Researcher: The target is bis(5'-nucleosyl)-tetraphosphatase [asymmetrical] from Candidatus Verstraetearchaeota: MYLKKEKSAGFLIFKKDNNTIKYLFLKSKGRYDVPKGVQETGESEFEAALRELREETGINEVKVIPLFKKKIEYFYRLGKDNIKKEVTYFLGETNVDDIKVSKEHDGYEWLTKEEVFSKIKYENIRRLVEDAEKFIKNLNKEDV

The starting design is a 92-residue minibinder: MFIFIIVEIGKAIGSSAARDEASPEISVLFSYLEELMKMLEREPDPEQRKRIIKEIKEALDLLMELAEGASSDLKRLIRRLIRSLEEEEEEQ

Computed backbone of the complex, before any changes:
Amino acid sequence: MYLKKEKSAGFLIFKKDNNTIKYLFLKSKGRYDVPKGVQETGESEFEAALRELREETGINEVKVIPLFKKKIEYFYRLGKDNIKKEVTYFLGETNVDDIKVSKEHDGYEWLTKEEVFSKIKYENIRRLVEDAEKFIKNLNKEDV
Amino acid sequence: MFIFIIVEIGKAIGSSAARDEASPEISVLFSYLEELMKMLEREPDPEQRKRIIKEIKEALDLLMELAEGASSDLKRLIRRLIRSLEEEEEEQ
Repeated sequence: MYLKKEKSAGFLIFKKDNNTIKYLFLKSKGRYDVPKGVQETGESEFEAALRELREETGINEVKVIPLFKKKIEYFYRLGKDNIKKEVTYFLGETNVDDIKVSKEHDGYEWLTKEEVFSKIKYENIRRLVEDAEKFIKNLNKEDV
Repeated sequence: MFIFIIVEIGKAIGSSAARDEASPEISVLFSYLEELMKMLEREPDPEQRKRIIKEIKEALDLLMELAEGASSDLKRLIRRLIRSLEEEEEEQ
């Protein structure tokens, strides 16, 4: 049995709207995805996350939130291979109004944390958003 | 402390004649670096300062790589900042 490893990186993107935090999700056939993609040879996690963000959403300007880096690991089967997938997520704030979704997705949606818990069944994504919101709120306290 | 060096790096980046086609990655990375520096200035805990410094050094290494072909002044400023951060780590 062969175990193969795959590294991806992505950005959990948020915006602030009147004391409400909303997170960017891409949509494909009823599924919600955080912008991410496979890390290329010679590319850092940060480079991969920025490249995939631009390719999938058209976002070129993002305020990266320091010291938020969450790794999510899981396994899946592809043919005869067992894949250990690791995704590193950075956290970024944007004020871009127009999201230009790549052809691989049907659209996008800005979701509150509560909507994420309602619409997305994956516990690791729910935890990612919960951790991000706690992190964002702590930064706001220090800024005031 | 570090604010003087980071401002000079910003000036070196902004003076490029190719700014019209400037890489979005460089702009995002520099903004990230500025936020890390603000965080370092306000962080009293030595272990958290080490964590922030590690992230700053990684960002500076990447900025150096993305700015390949950049002026020797920019590269010198980046190396100077890295050295200053390493000196602070040793004093912790």

Where does it sit?

Modeller: On a patch of helix and loop where the target's hydrophobic F46, L50, V62, V64, P66 and L67 are bordered by charged E47, R54 and K63. The binder covers it with helix 3, including positions 24 to 39, and helix 4, including 51 to 66. Every structure and verdict here comes from prediction rather than measurement.

Researcher: Evaluate the effect of the binder substitutions E35->K + L36->F on affinity.

Modeller: Predicted affinity decreases sharply. Both original residues rest on target P66, with E35 also against target K63, and the variant cannot be placed reliably. Lysine may repel K63, or phenylalanine may crowd the loop.

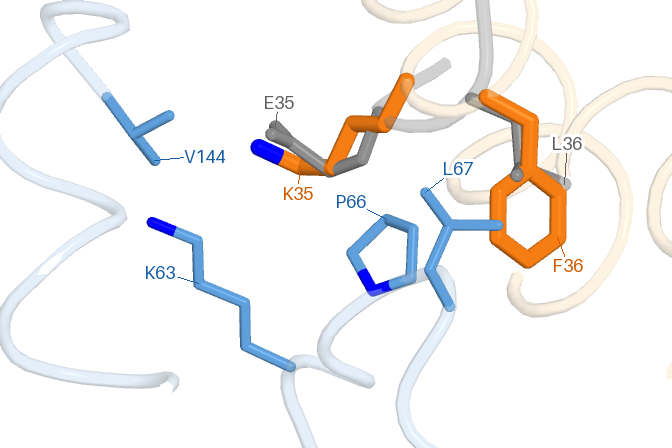
E35->K + L36->F near target K63 and P66, with old side chains gray, new ones orange and target residues blue. Each close-up shows one of several predicted models, with close polar atoms joined by dashes; the text follows the consensus of the predictions, so the two can differ.

Researcher: How does L29->R + R51->K fare against the starting design?

Modeller: It fares far worse, with no dependable predicted placement. Binder L29 lies against target F46, while binder R51 only grazes target L67. Burying a charge beside an aromatic ring is a plausible cost.

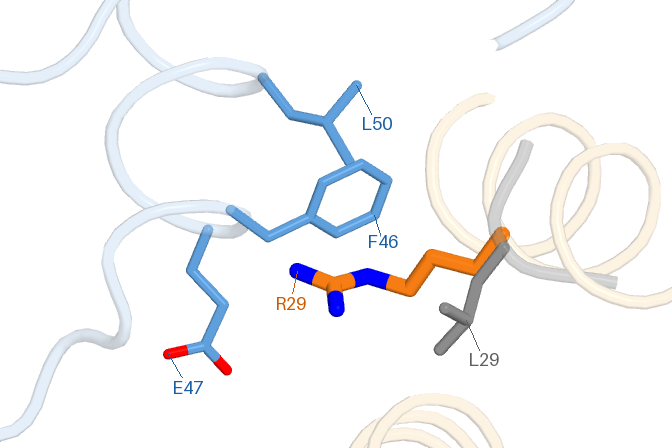
L29->R near target F46, E47 and L50.

Researcher: How does S27->N + M39->W alter recognition of the target?

Modeller: Predicted recognition improves, and this becomes the working design. Position 27 makes no lasting contact either way. Tryptophan keeps methionine's contacts with target P66 and L67 and also reaches target F135 and L139. That wider hydrophobic coverage may explain the gain, though neither substitution appears alone.

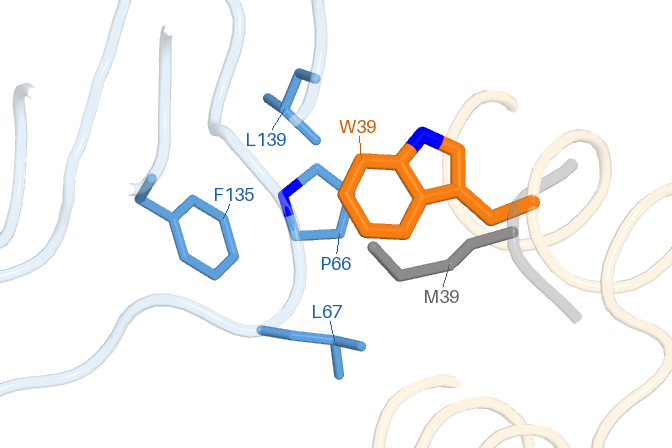
M39->W near target P66, L67, F135 and L139.

Researcher: Does V28->N + E35->W lose or gain affinity relative to the working design?

Modeller: It loses much of its predicted affinity, and its position becomes uncertain. Binder V28 nestles against target L50 and V62, where a polar amide probably fits poorly. Tryptophan also adds bulk where E35 meets target P66.

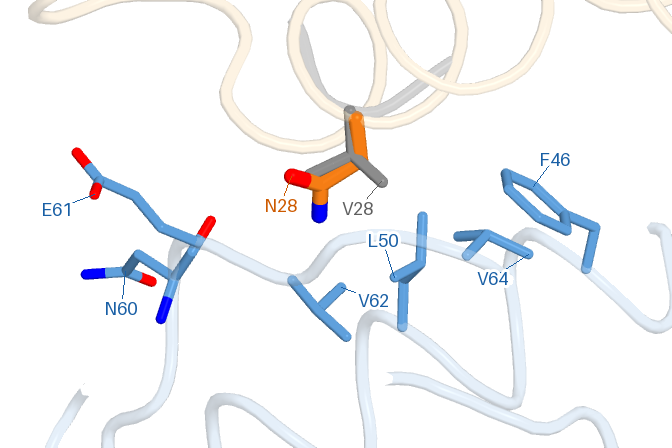
V28->N, overlaid on the earlier pose, near target L50 and V62.

Researcher: After E25->Y + V28->W, does the binder attach better?

Modeller: No, it is predicted to attach far less well, in no clear orientation. Tyrosine cannot reproduce E25's salt bridge to target R54, and tryptophan may be too large for valine's place.

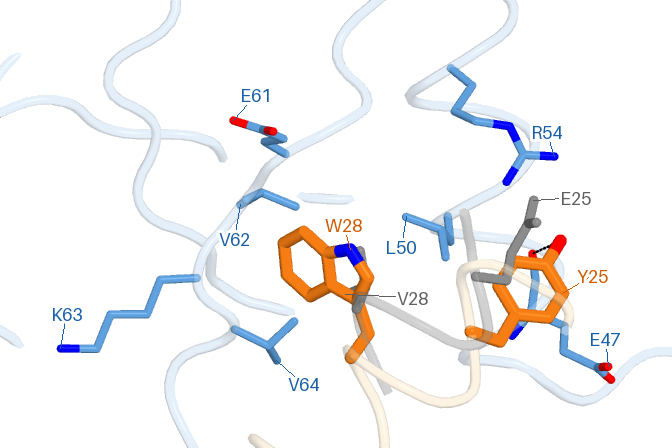
E25->Y + V28->W near target L50, R54 and V62.

Researcher: What effect does P24->N + L62->H have on affinity?

Modeller: Computed affinity decreases greatly, leaving no trustworthy arrangement. Binder P24 only brushes target N60, whereas L62 lies against target F46 and E47. Polar histidine may replace that packing badly.

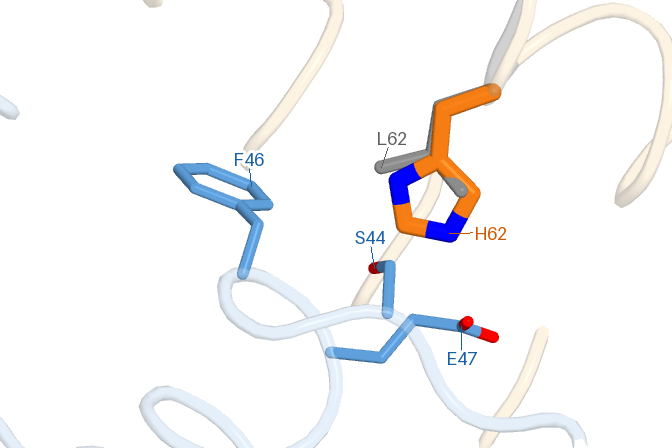
L62->H, overlaid on the earlier pose, near target F46 and E47.

Researcher: Briefly, how does P24->E + L62->M fare?

Modeller: It fares far worse, again without a reliable predicted fit. Methionine stays hydrophobic, so leucine's branched shape beside target F46 may matter, or proline's rigidity at 24.

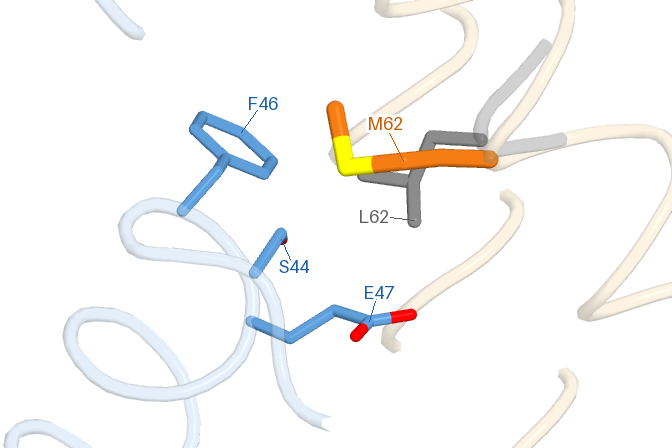
L62->M near target S44, F46 and E47.

Researcher: How does E35->Q + L36->M change recognition?

Modeller: Modelled recognition worsens markedly. Both original side chains touch target P66. Removing a charge and a branch seems mild, and with no credible new placement, the contacts do not explain so large a loss.

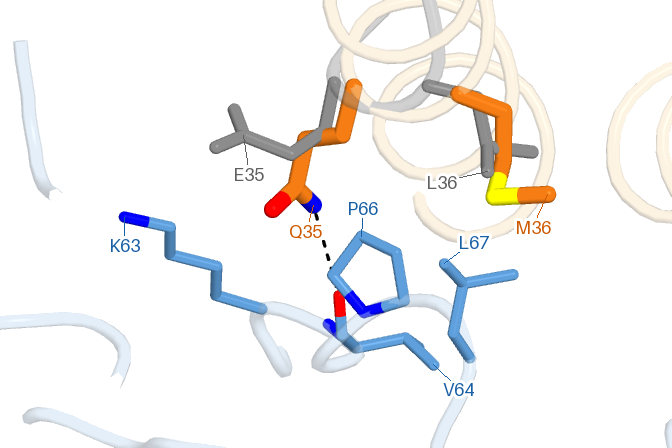
E35->Q + L36->M near target K63 and P66.

Researcher: Is affinity lost or gained with V28->I + L36->F?

Modeller: Much is predicted to be lost, and the docking is unresolved. Both residues stay hydrophobic but grow, suggesting limited room against target L50 and V62, against target P66, or both.

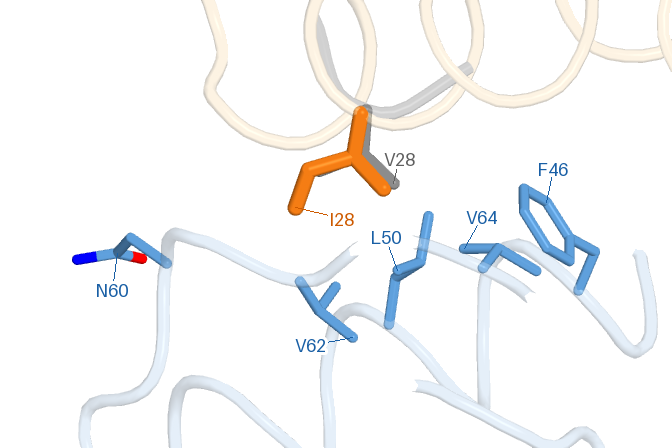
V28->I near target L50 and V62.

Researcher: Does E25->M + E55->K make the binder attach better?

Modeller: No, expected attachment is much weaker, with no settled position. Methionine gives up the salt bridge to target R54, and lysine reverses a charge beside target L67. Either could upset the electrostatic match.

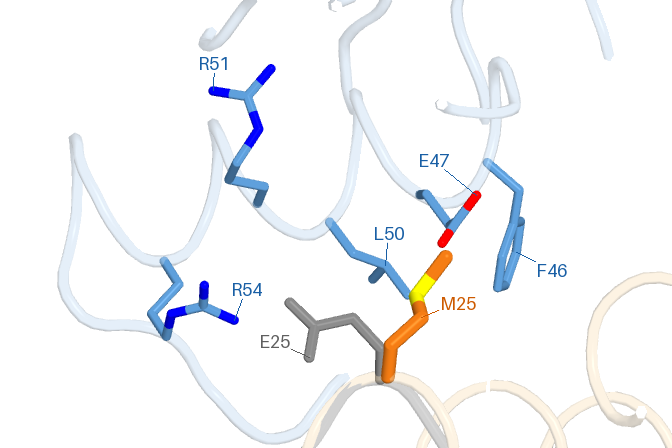
E25->M, overlaid on the earlier pose, near target L50 and R54.

Researcher: Evaluate V28->L + L66->G for affinity.

Modeller: Predicted affinity decreases steeply, and no convincing complex emerges. Leucine may overfill valine's space against target L50 and V62. Glycine removes the side chain touching target E47 and may loosen helix 4.

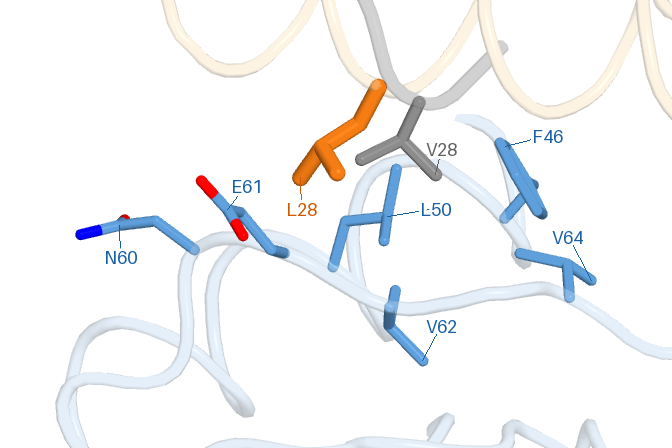
V28->L near target L50 and V62.

Researcher: How does I52->A + L62->N compare with the working design?

Modeller: It fares far worse in prediction and cannot be positioned with confidence. Binder I52 covers target L67, and L62 meets target F46, so smaller or more polar replacements probably weaken helix 4's hydrophobic hold.

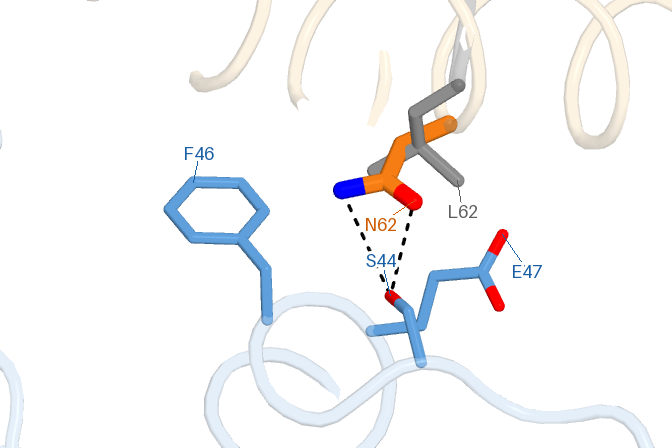
L62->N near target F46 and E47.

Researcher: What does Y32->M + L62->H do to recognition?

Modeller: Predicted recognition worsens severely, leaving the new contacts unknown. Binder Y32 spans target F46, V64 and P66, which methionine may not manage. Histidine again replaces L62, so tyrosine's share is unclear.

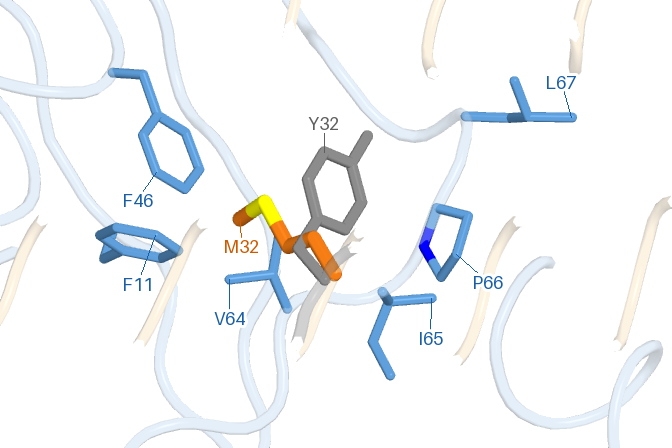
Y32->M, overlaid on the earlier pose, near target F46, V64 and P66.

Researcher: Does I52->L + E65->R lose or gain affinity?

Modeller: It gains predicted affinity, and both substitutions join the working design. Leucine keeps isoleucine's contact with target L67. Where E65 has no stable partner, arginine forms a salt bridge with target E47 and a hydrogen bond to the target's G42 backbone. Binder E55 also gains a hydrogen bond to L67's backbone. Better charge pairing plausibly contributes, but the substitutions are not separated.

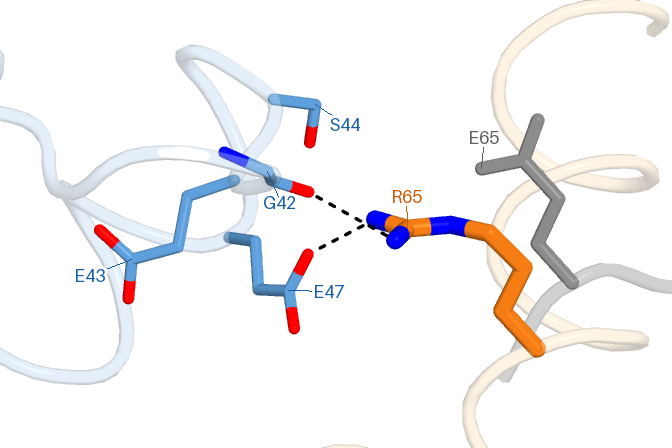
E65->R near target G42 and E47.

Researcher: With E35->G + L36->E, is attachment better than before?

Modeller: No, modelled attachment is far poorer. Glycine loses E35's salt bridge to target K63 and scarcely reaches target P66. Glutamate at 36 still meets that proline, but sets a charge against a nonpolar ring. Binder P24, E25 and W39 lose contact with target N60, L50 and P66 respectively, suggesting that helix 3 shifts.

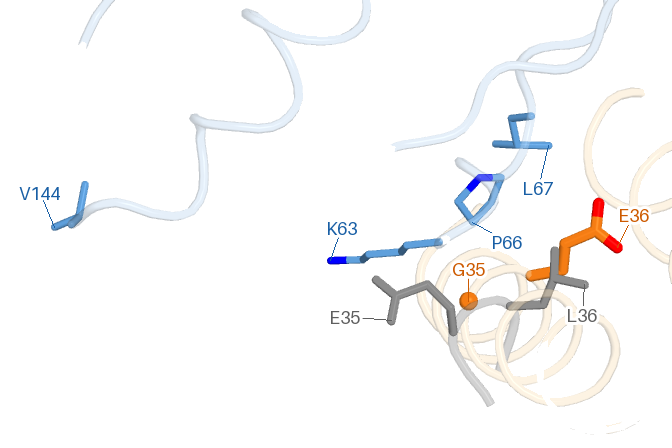
E35->G + L36->E near target K63 and P66.

Researcher: How is affinity affected by E25->I + L52->Y?

Modeller: Predicted affinity decreases. Isoleucine touches target R54 but loses the salt bridge and the contact with target L50. Tyrosine still meets target L67, yet W39's packing and E55's hydrogen bond there disappear, perhaps through crowding.

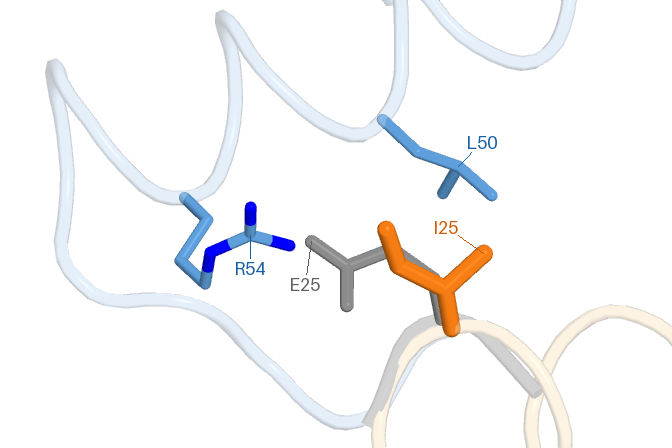
E25->I near target L50 and R54.

Researcher: How does L52->M + E55->L fare?

Modeller: It is predicted to fare far worse. Methionine stays against target L67, but leucine at 55 only skims target L67 and K69, and its side chain cannot hydrogen-bond to the backbone. Binder R65's bond to target G42 also goes. Losing these polar links may account for the drop.

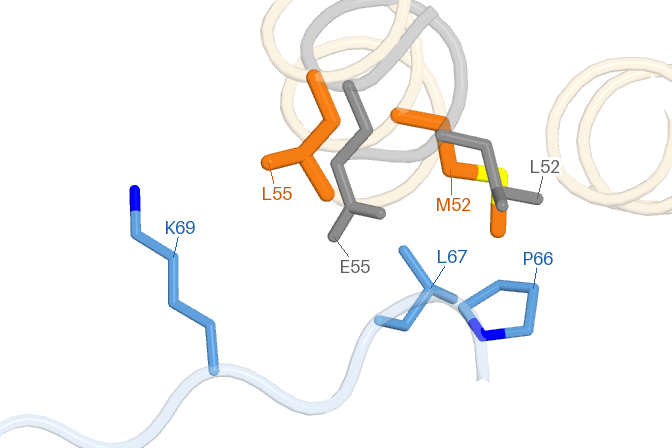
L52->M + E55->L near target L67 and K69.

Researcher: How does L66->Q + E89->I alter recognition?

Modeller: Computed recognition improves, and both are kept. Leucine at 66 hardly reaches target E47, whereas glutamine's amide donates a hydrogen bond to it. Binder E35 gains packing against target K63, although R65 loses its bond to target G42. Position 89, in helix 5, has no persistent contact before or after. The new hydrogen bond may help, but an indirect effect of isoleucine remains possible.

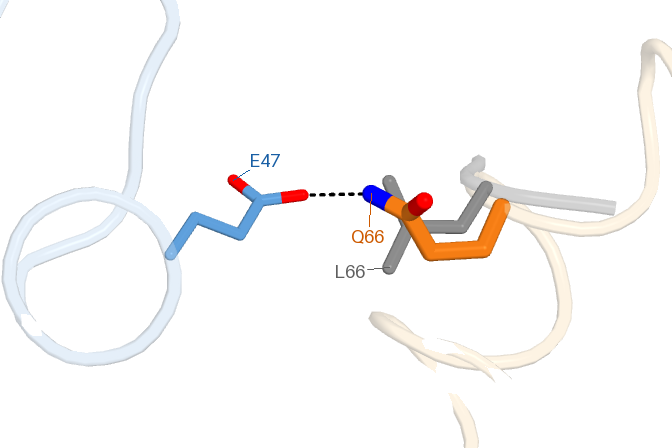
L66->Q near target E47.

Researcher: Which design is best overall?

Modeller: The one carrying S27->N + M39->W + I52->L + E65->R + L66->Q + E89->I. It is predicted to be far better than the start, with a confidently modelled interface: MFIFIIVEIGKAIGSSAARDEASPEINVLFSYLEELMKWLEREPDPEQRKRLIKEIKEALDLLMRQAEGASSDLKRLIRRLIRSLEEEIEEQ

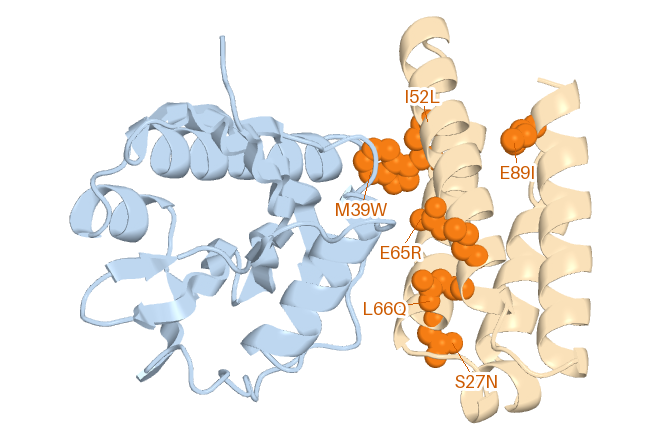
The final complex, with the target pale blue, the binder pale orange and side chains that differ from the start as orange spheres.

Researcher: What does this target want from a binder?

Modeller: The predictions favor a closely fitted hydrophobic core: compact V28 against target L50 and V62, leucines 29 and 62 against target F46, aromatic Y32 across target F46, V64 and P66, and leucines 36 and 52 on target P66 and L67 respectively. A large aromatic at 39 extends that core to target F135 and L139.

Around it, they favor matched polar partners: glutamates 25 and 35 for target R54 and K63, binder R51 and E55 for the target's L67 backbone, and arginine 65 and glutamine 66 for target E47.

Because the substitutions come in pairs, each preference is an inference. Within that limit, the predictions argue against extra bulk at 28 or 36, replacing core hydrophobics with polar or charged residues, glycine in the contacting helices, and removing the glutamates at 25, 35 or 55.